The target was the phage gp6-like head-tail connector protein from Eubacteriales.

Target sequence: MLLNKIKLSLRVDDTDLDEDIQDAIDAAVADLQLSGIIKSKIVDTDPLIVRAIKTFCKAEFSSDDKEANRYRECYDMLKTHLSLSTDYNTEVVTP

Starting nanobody (VHH), numbered sequentially along the chain: DVQLVESGGGLVQPGGSLRLSCAASESYFKFRAMAWYRQGPGEQRELVAVIHSTGYIKYADSVKGRFTISRDNAKNMVYLLMSNLRPEDTAVYYCNRRRGRPWGQGTQVTVSS

Predicted starting complex, target first:
């Protein structure tokens, strides 16, 4: 599901890049975790998580330097915002 | 134009080491995932290792623990340190960044007594 959302955003309509795109998704997920975002919160049903991963992939696959830089800045801002949110950096403890 | 120049291949004995280099000329190298691929005699080209713009790394199972990919964004360089080389590592090694790019000449690595 997430792969298809990313492919649409990148305007990719074949399967030749599926592994490369999945590798970029995995890299984004790892980077979000390293920033302090809890693993269980990195889900493809959360629009902010999807936007962060999409923006990371757009930066890595962009052919235009200015666009790549803007997407990376956007990703970094989203990552920082999420990592500071208790909704994303704190485990829910069941009593 | 993006150009990728591979170097550092050669003949080495089993158990030996080599360090491959890839020089890139693109202006936004630091935002890209960079990868090493290889193609052995009569085989299809396969991914060896990838290093992403954040430093996230993935290796093929066949090379884990023996090969190390790294990058130097200031110099636009990617490296592959190959240790404990085996005859099955014999291949032409290619550096590449994404789909649609032509493959370069590659650098030959031969592991033989």
């Amino acid at each position: 599901m997430l792969l298809n959302k990313i492919k649409l955003s990148l305007r990719v309509d074949d399967t030749d890049l599926d592994e490369d795109i999945q590798d970029a998704i995995d890299a984004a997920v790892a980077d979000l975790q390293l920033s302090g975002i809890i693993k269980s919160k990195i889900v493809d049903t959360d629009p902010l998580i999807v936007r962060a991963i999409k923006t990371f992939c757009k930066a890595e696959f962009s052919s235009d330097d200015k666009e790549a830089n803007r997407y990376r800045e956007c990703y970094d801002m989203l990552k920082t915002h999420l990592s500071l949110s208790t909704d994303y950096n704190t485990e829910v403890v069941t009593p | 134009d993006v150009q990728l120049v591979e170097s550092g291949g050669g003949l080495v004995q089993p158990g030996g080491s080599l360090r491959l280099s890839c020089a890139a000329s693109e202006s936004y190298f630091k935002f890209r995932a960079m990868a090493w691929y290889r193609q052995g005699p009569g085989e299809q080209r396969e991914l060896v290792a990838v290093i992403h713009s954040t430093g996230y790394i993935k290796y093929a199972d066949s090379v884990k623990g023996r090969f190390t990919i790294s990058r130097d964004n200031a110099k636009n360089m990617v490296y592959l340190l190959m240790s404990n080389l085996r005859p099955e590592d014999t291949a032409v090694y290619y550096c590449n960044r994404r789909r649609g790019r032509p493959w370069g000449q590659g650098t030959q690595v031969t592991v033989s007594s």

All structures and binding outcomes described here were computed rather than measured.

The first variant combined F31→L in the nanobody's CDR1 with T54→V in CDR2. F31 had rested against target A68 and N69, and T54 against target D31 and F56. The variant was predicted to bind better and became the parent sequence. L31 kept both neighbors and reached target R72, while V54 added target A27. Valine replaces threonine's hydroxyl with a methyl, which may suit the nonpolar A27 and F56, but neither mutation could be credited separately.

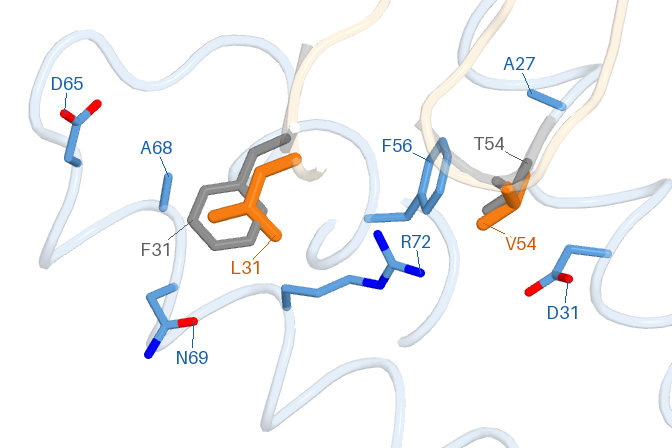
F31→L and T54→V near target A27, D31, F56, A68, N69 and R72, with old side chains gray, new ones orange and target residues blue. Only one of the repeated predictions is pictured each time, with dashes for its possible hydrogen bonds; the description keeps to bonds found in a majority of the models.

H52→V replaced a CDR2 histidine that lay against target D23, A24 and A27 and hydrogen-bonded to E60. Predicted binding was far worse, so the parent sequence stayed. V52 touched only target A27 and F56, and the neighboring binder S53 lost its backbone hydrogen bond to E60. Valine probably lacked both the reach and the polarity to engage that carboxylate.

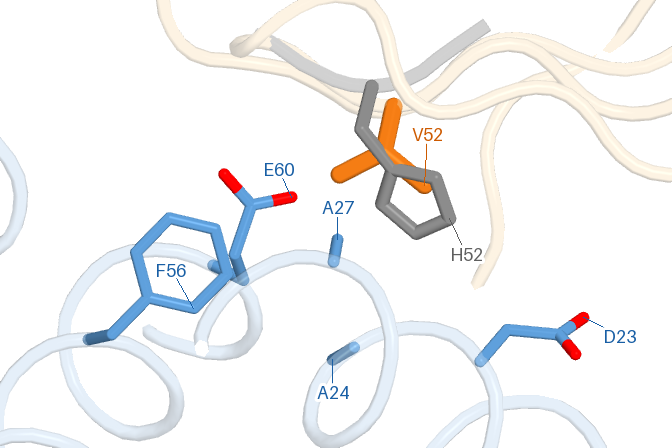
H52→V with target D23, A24, A27, F56 and E60.

Y28→F removed the hydroxyl from a CDR1 ring that contacted target D65 and N69. The variant was predicted to bind about equally well and was not kept. F28 retained the same contacts, suggesting that the hydroxyl contributed little.

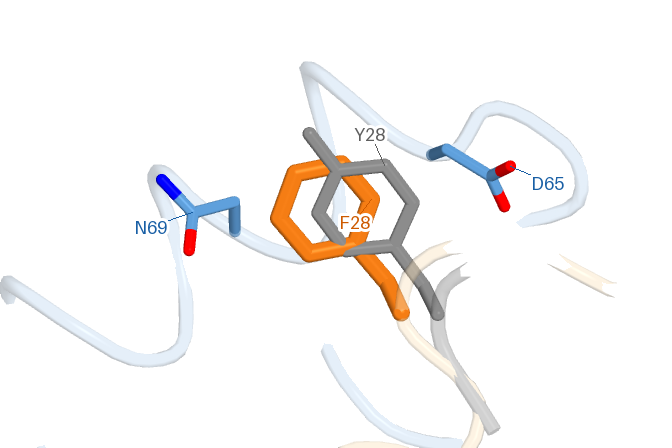
Y28→F beside target D65 and N69.

Y28→M was then paired with Y56→L in CDR2. Y28 had touched target D65 and N69, while Y56 lay along a target helix at D26, A27 and A30. The pair was predicted to bind far worse and was dropped. M28 found no stable partner and L56 lost D26, although binder H52 gained a hydrogen bond to target D23. Flat rings may cover these surfaces better than aliphatic chains, but either mutation could have caused the decline.

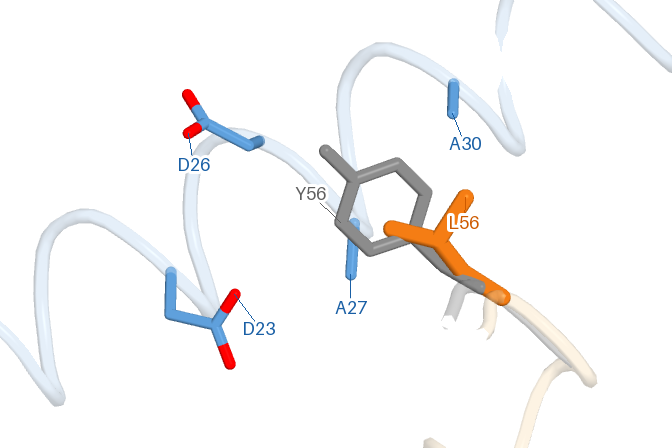
Y56→L with target D23, D26, A27 and A30.

L31→M put a flexible, unbranched chain where leucine had met target A68, N69 and R72. Predicted binding was essentially unchanged, and leucine stayed. M31 touched only R72, binder Y28 lost its contacts, and binder S53 lost its backbone hydrogen bond to target E60. These losses did not explain the level outcome.

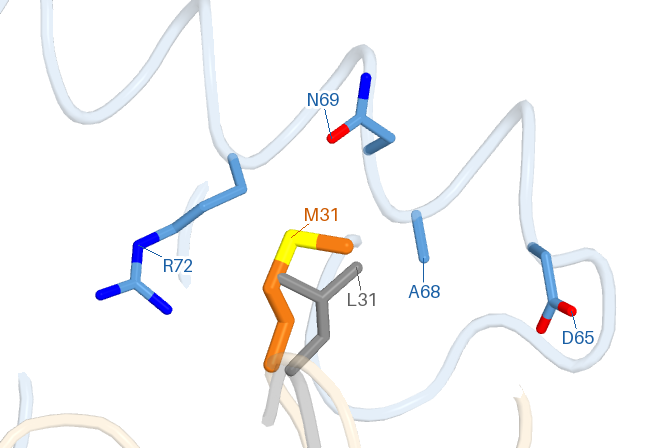
L31→M with target D65, A68, N69 and R72.

H52→Q and Y56→K together changed the histidine bonded to target E60 and the tyrosine covering target D26, A27 and A30. This variant was predicted to bind far worse and was discarded. Q52 touched only A27, and K56 lost A30. Glutamine can donate hydrogen bonds but made none to E60, so histidine's ring geometry may have mattered, though the lysine could share the blame.

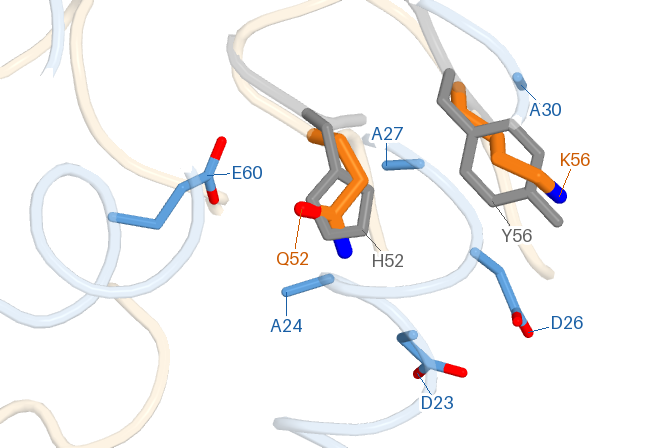
H52→Q and Y56→K with target D23, A24, D26, A27, A30 and E60.

Another variant combined Y28→F, at the contact with target D65 and N69, with Y56→K, over target D26, A27 and A30. It was predicted to bind worse and was not adopted. F28 kept its contacts, but K56 lost D26. At target D23, binder H52 gained a hydrogen bond while binder K58 lost its salt bridge. Since Y28→F alone had been neutral, the lysine was the likelier cause: its charge apparently could not make up for the missing ring.

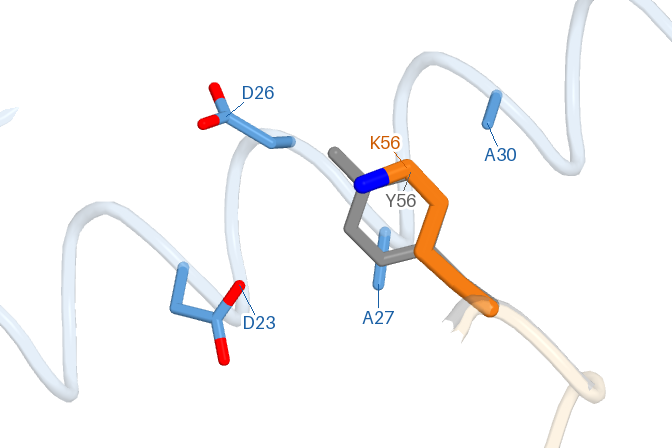
Y56→K near target D23, D26, A27 and A30.

L31→I was tried with S53→N in CDR2. L31 had touched target A68, N69 and R72, and S53 had hydrogen-bonded to target E60 and R72. The prediction was for far worse binding, leaving the parent sequence in place. I31 preserved leucine's contacts, but N53 lost the hydrogen bonds and only grazed R72, and binder Y28 lost target N69. The larger amide may have fitted poorly where serine had sat, although it was not tested alone.

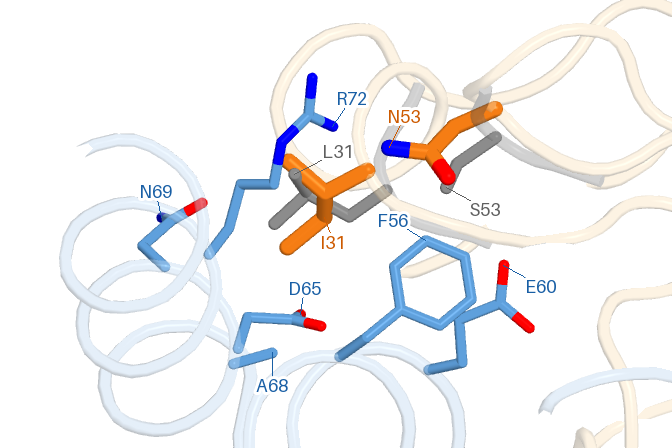
L31→I and S53→N with target F56, E60, D65, A68, N69 and R72.

Y28→D and Y56→S replaced the rings on target D65 and N69 and on target D26, A27 and A30 with small polar groups. The variant was predicted to bind worse and was set aside. D28 placed a negative charge near D65, S56 reached only A27, and binder K58 again lost its salt bridge as binder H52 bonded to target D23. Repulsion and reduced coverage were both plausible costs.

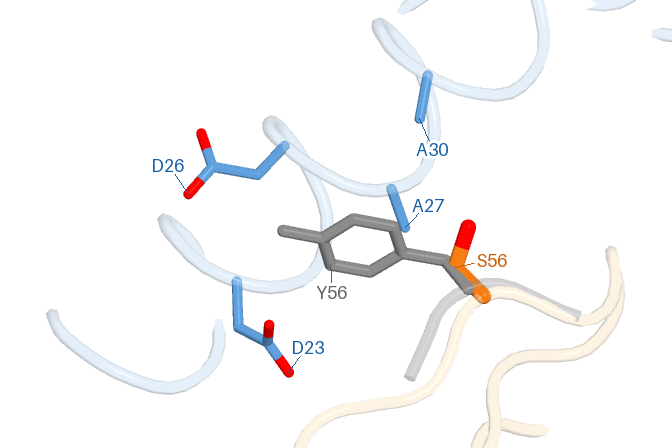
Y56→S with target D23, D26, A27 and A30.

R32→K altered a CDR1 arginine that formed a salt bridge with target D65 and a hydrogen bond to the target's S62 backbone. It was predicted to bind much like the parent sequence, which was retained. K32 gave up the salt bridge but bonded to the backbone of target A59, E60 and S62, perhaps an even exchange.

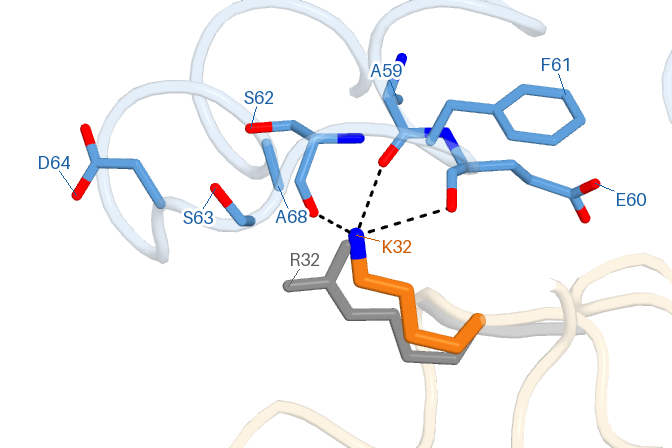
R32→K with target A59, E60, F61, S62 and S63.

K30→R and R32→Y were introduced together in CDR1. K30 had no persistent target contact, whereas R32 engaged target S62 and D65. The variant was predicted to bind better and became the new parent sequence. R30 hydrogen-bonded to target N69, and Y32 lay against target E60 and A68 while hydrogen-bonding to D65. Binder R97 in CDR3 also gained bonds to the backbone of target E60 and S62. Arginine's reach and tyrosine's combination of ring and hydroxyl may both have helped; their effects were not separated.

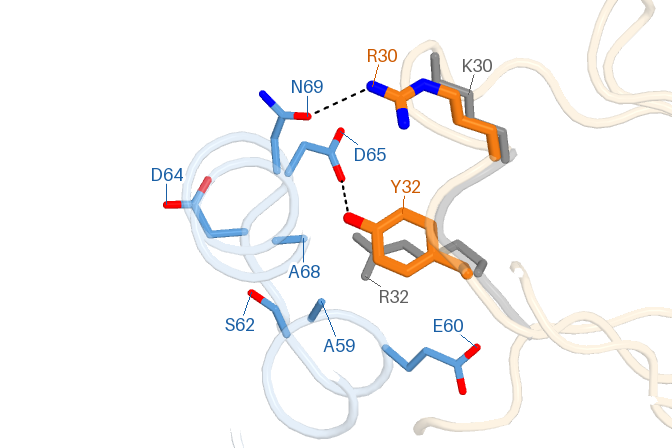
K30→R and R32→Y with target E60, S62, D65, A68 and N69.

Y28→F, again at target D65 and N69, was combined with V54→W, where valine nestled among target A27, D31 and F56. Predicted binding became far worse, and the variant was rejected. No reliable bound arrangement emerged, so contacts could not be read. Given the earlier tolerance of F28, tryptophan's bulk was the likelier problem.

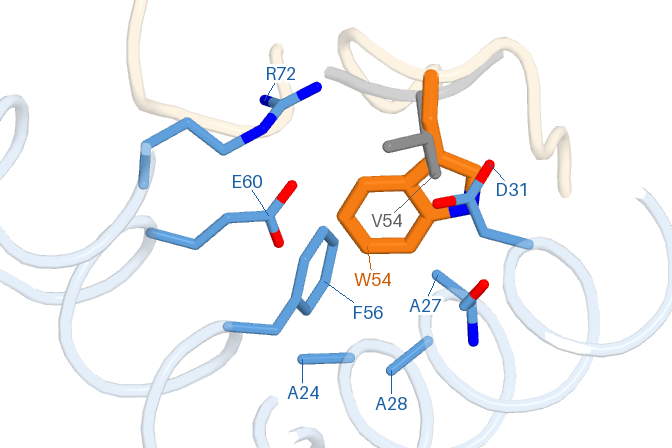
V54→W laid onto the parent sequence's pose, with target A27, A28, D31, F56 and E60.

R98→K changed a CDR3 arginine that formed salt bridges with target D20 and D23. Binding was predicted to stay about the same, and the mutation was not carried forward. K98 kept those bridges, suggesting that either positive side chain could serve this acidic patch.

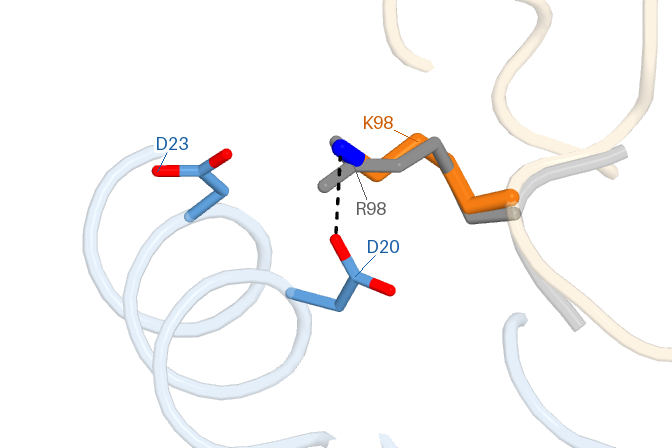
R98→K beside target D20 and D23.

L31→D was paired with R101→E in CDR3. L31 had contacted target A68, N69 and R72, while R101 only brushed target S63. The pair was predicted to bind worse and was not kept. The new aspartate lost A68 and touched R72 without forming a salt bridge, E101 had no lasting contact, and binder R30 lost its bond to N69. Lost nonpolar contact or added negative charge against an acidic surface could each have been responsible.

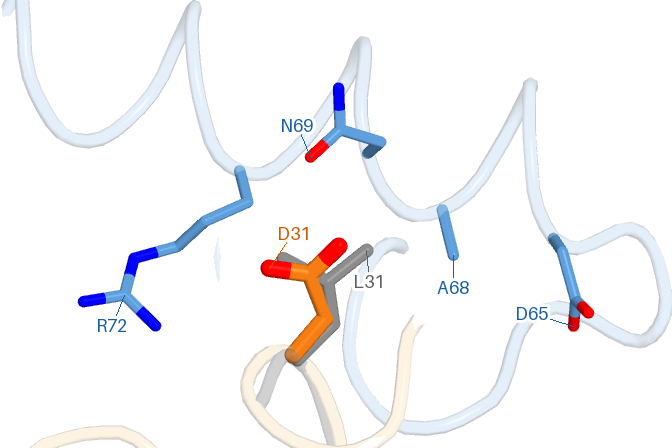
L31→D with target D65, A68, N69 and R72.

A33→V enlarged a CDR1 alanine that had made only glancing contact with target E60. This single mutation was predicted to bind better and joined the parent sequence. V33 sat against E60, binder Y28 reached target K66, and binder R97 formed a salt bridge with target D65. Binder Y32 shifted its packing from target E60 and A68 to D65, and binder H52 lost target A24. The extra methyl groups probably filled a small gap and resettled nearby side chains.

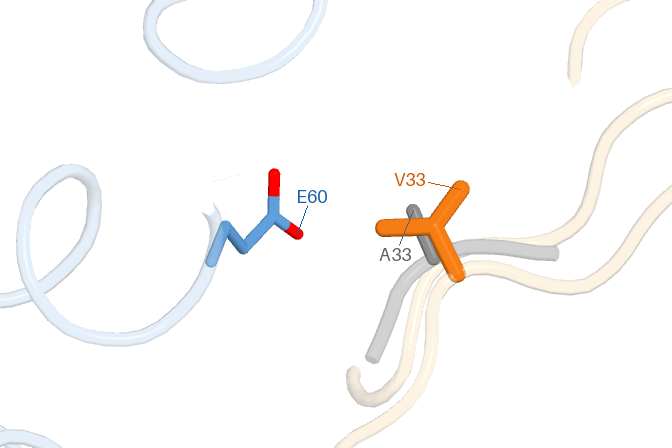
A33→V next to target E60.

L31→Y put a hydroxyl-bearing ring in place of the leucine on target A68, N69 and R72. The variant was predicted to bind far worse, so leucine remained. Y31 hydrogen-bonded to N69 but lost A68, and binder R30 lost its own bond to N69. Tyrosine may have displaced a useful interaction while fitting the site less well.

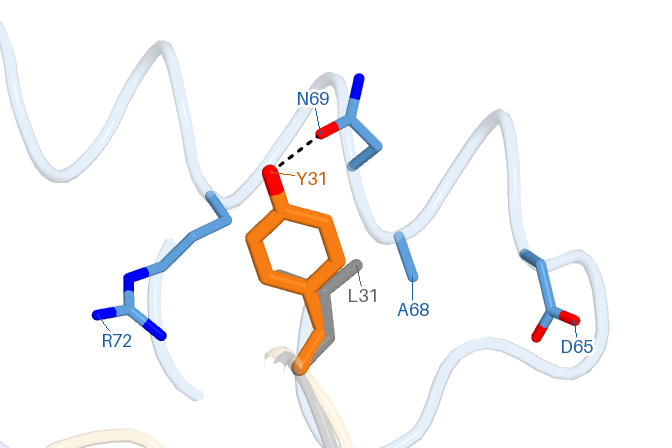
L31→Y with target D65, A68, N69 and R72.

H52→V was revisited alongside Y56→I. H52 had touched target D23 and A27 and bonded to E60, and Y56 had covered target D26, A27 and A30. Far worse binding was predicted, and both mutations were dropped. The complex could not be modelled with confidence. H52→V had already been damaging alone, so isoleucine's share was unclear.

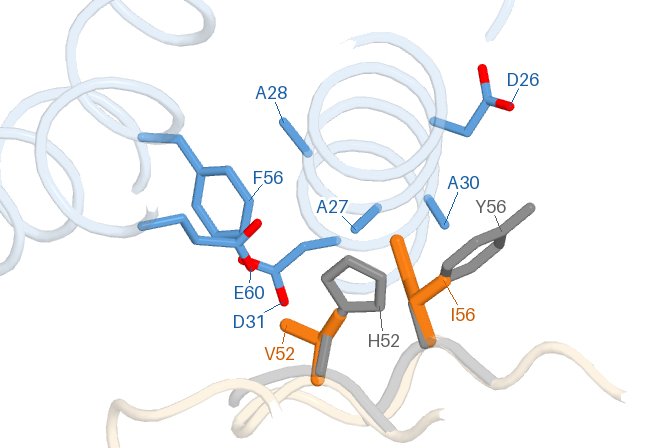
H52→V and Y56→I laid onto the parent sequence's pose, with target D26, A27, A30, F56 and E60.

V54→Y alone replaced the valine lying among target A27, D31 and F56. It was predicted to bind far worse and was discarded. As with tryptophan, no dependable pose was found, suggesting that this site had too little room for a large ring.

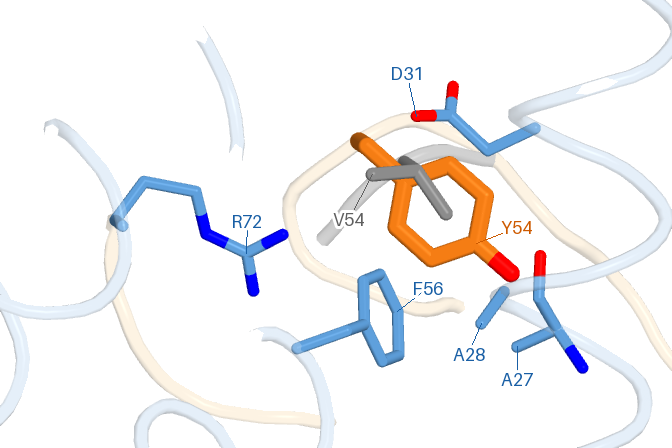
V54→Y with target A27, A28, D31, F56 and R72.

The best design carried K30→R, F31→L, R32→Y, A33→V and T54→V. It was predicted to bind far better than the starting nanobody, with a confidently modelled interface.

Final sequence: DVQLVESGGGLVQPGGSLRLSCAASESYFRLYVMAWYRQGPGEQRELVAVIHSVGYIKYADSVKGRFTISRDNAKNMVYLLMSNLRPEDTAVYYCNRRRGRPWGQGTQVTVSS

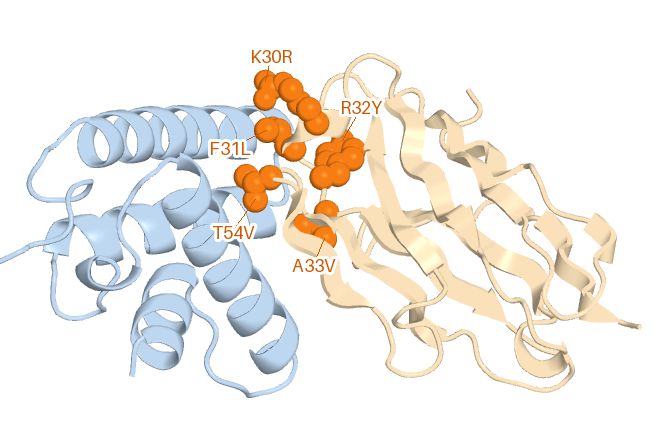
The final complex, with the target pale blue, the binder pale orange and side chains that differ from the start as orange spheres.

Overall, the predictions favored a binder that combined close packing with hydrogen-bond donors and positive charges on this acidic surface. In CDR2, they favored H52 bonded to target E60, a small S53 bonded to target R72, a compact V54 among target A27, D31 and F56, and the Y56 ring across target D26, A27 and A30. In CDR1, they favored tyrosine or phenylalanine at 28, leucine or methionine at 31 near target R72, and valine at 33 against target E60, with the R30 and Y32 pair bonding to target N69 and D65. Binder K58, R97, R98 and R99 supplied salt bridges to target D20, D23 and D65, and lysine also served at 98. The predictions argued against large rings at 54, tyrosine at 31 and replacing H52. Less conclusively, because these changes came only in pairs, they also disfavored replacing S53 or Y56 and adding acidic side chains.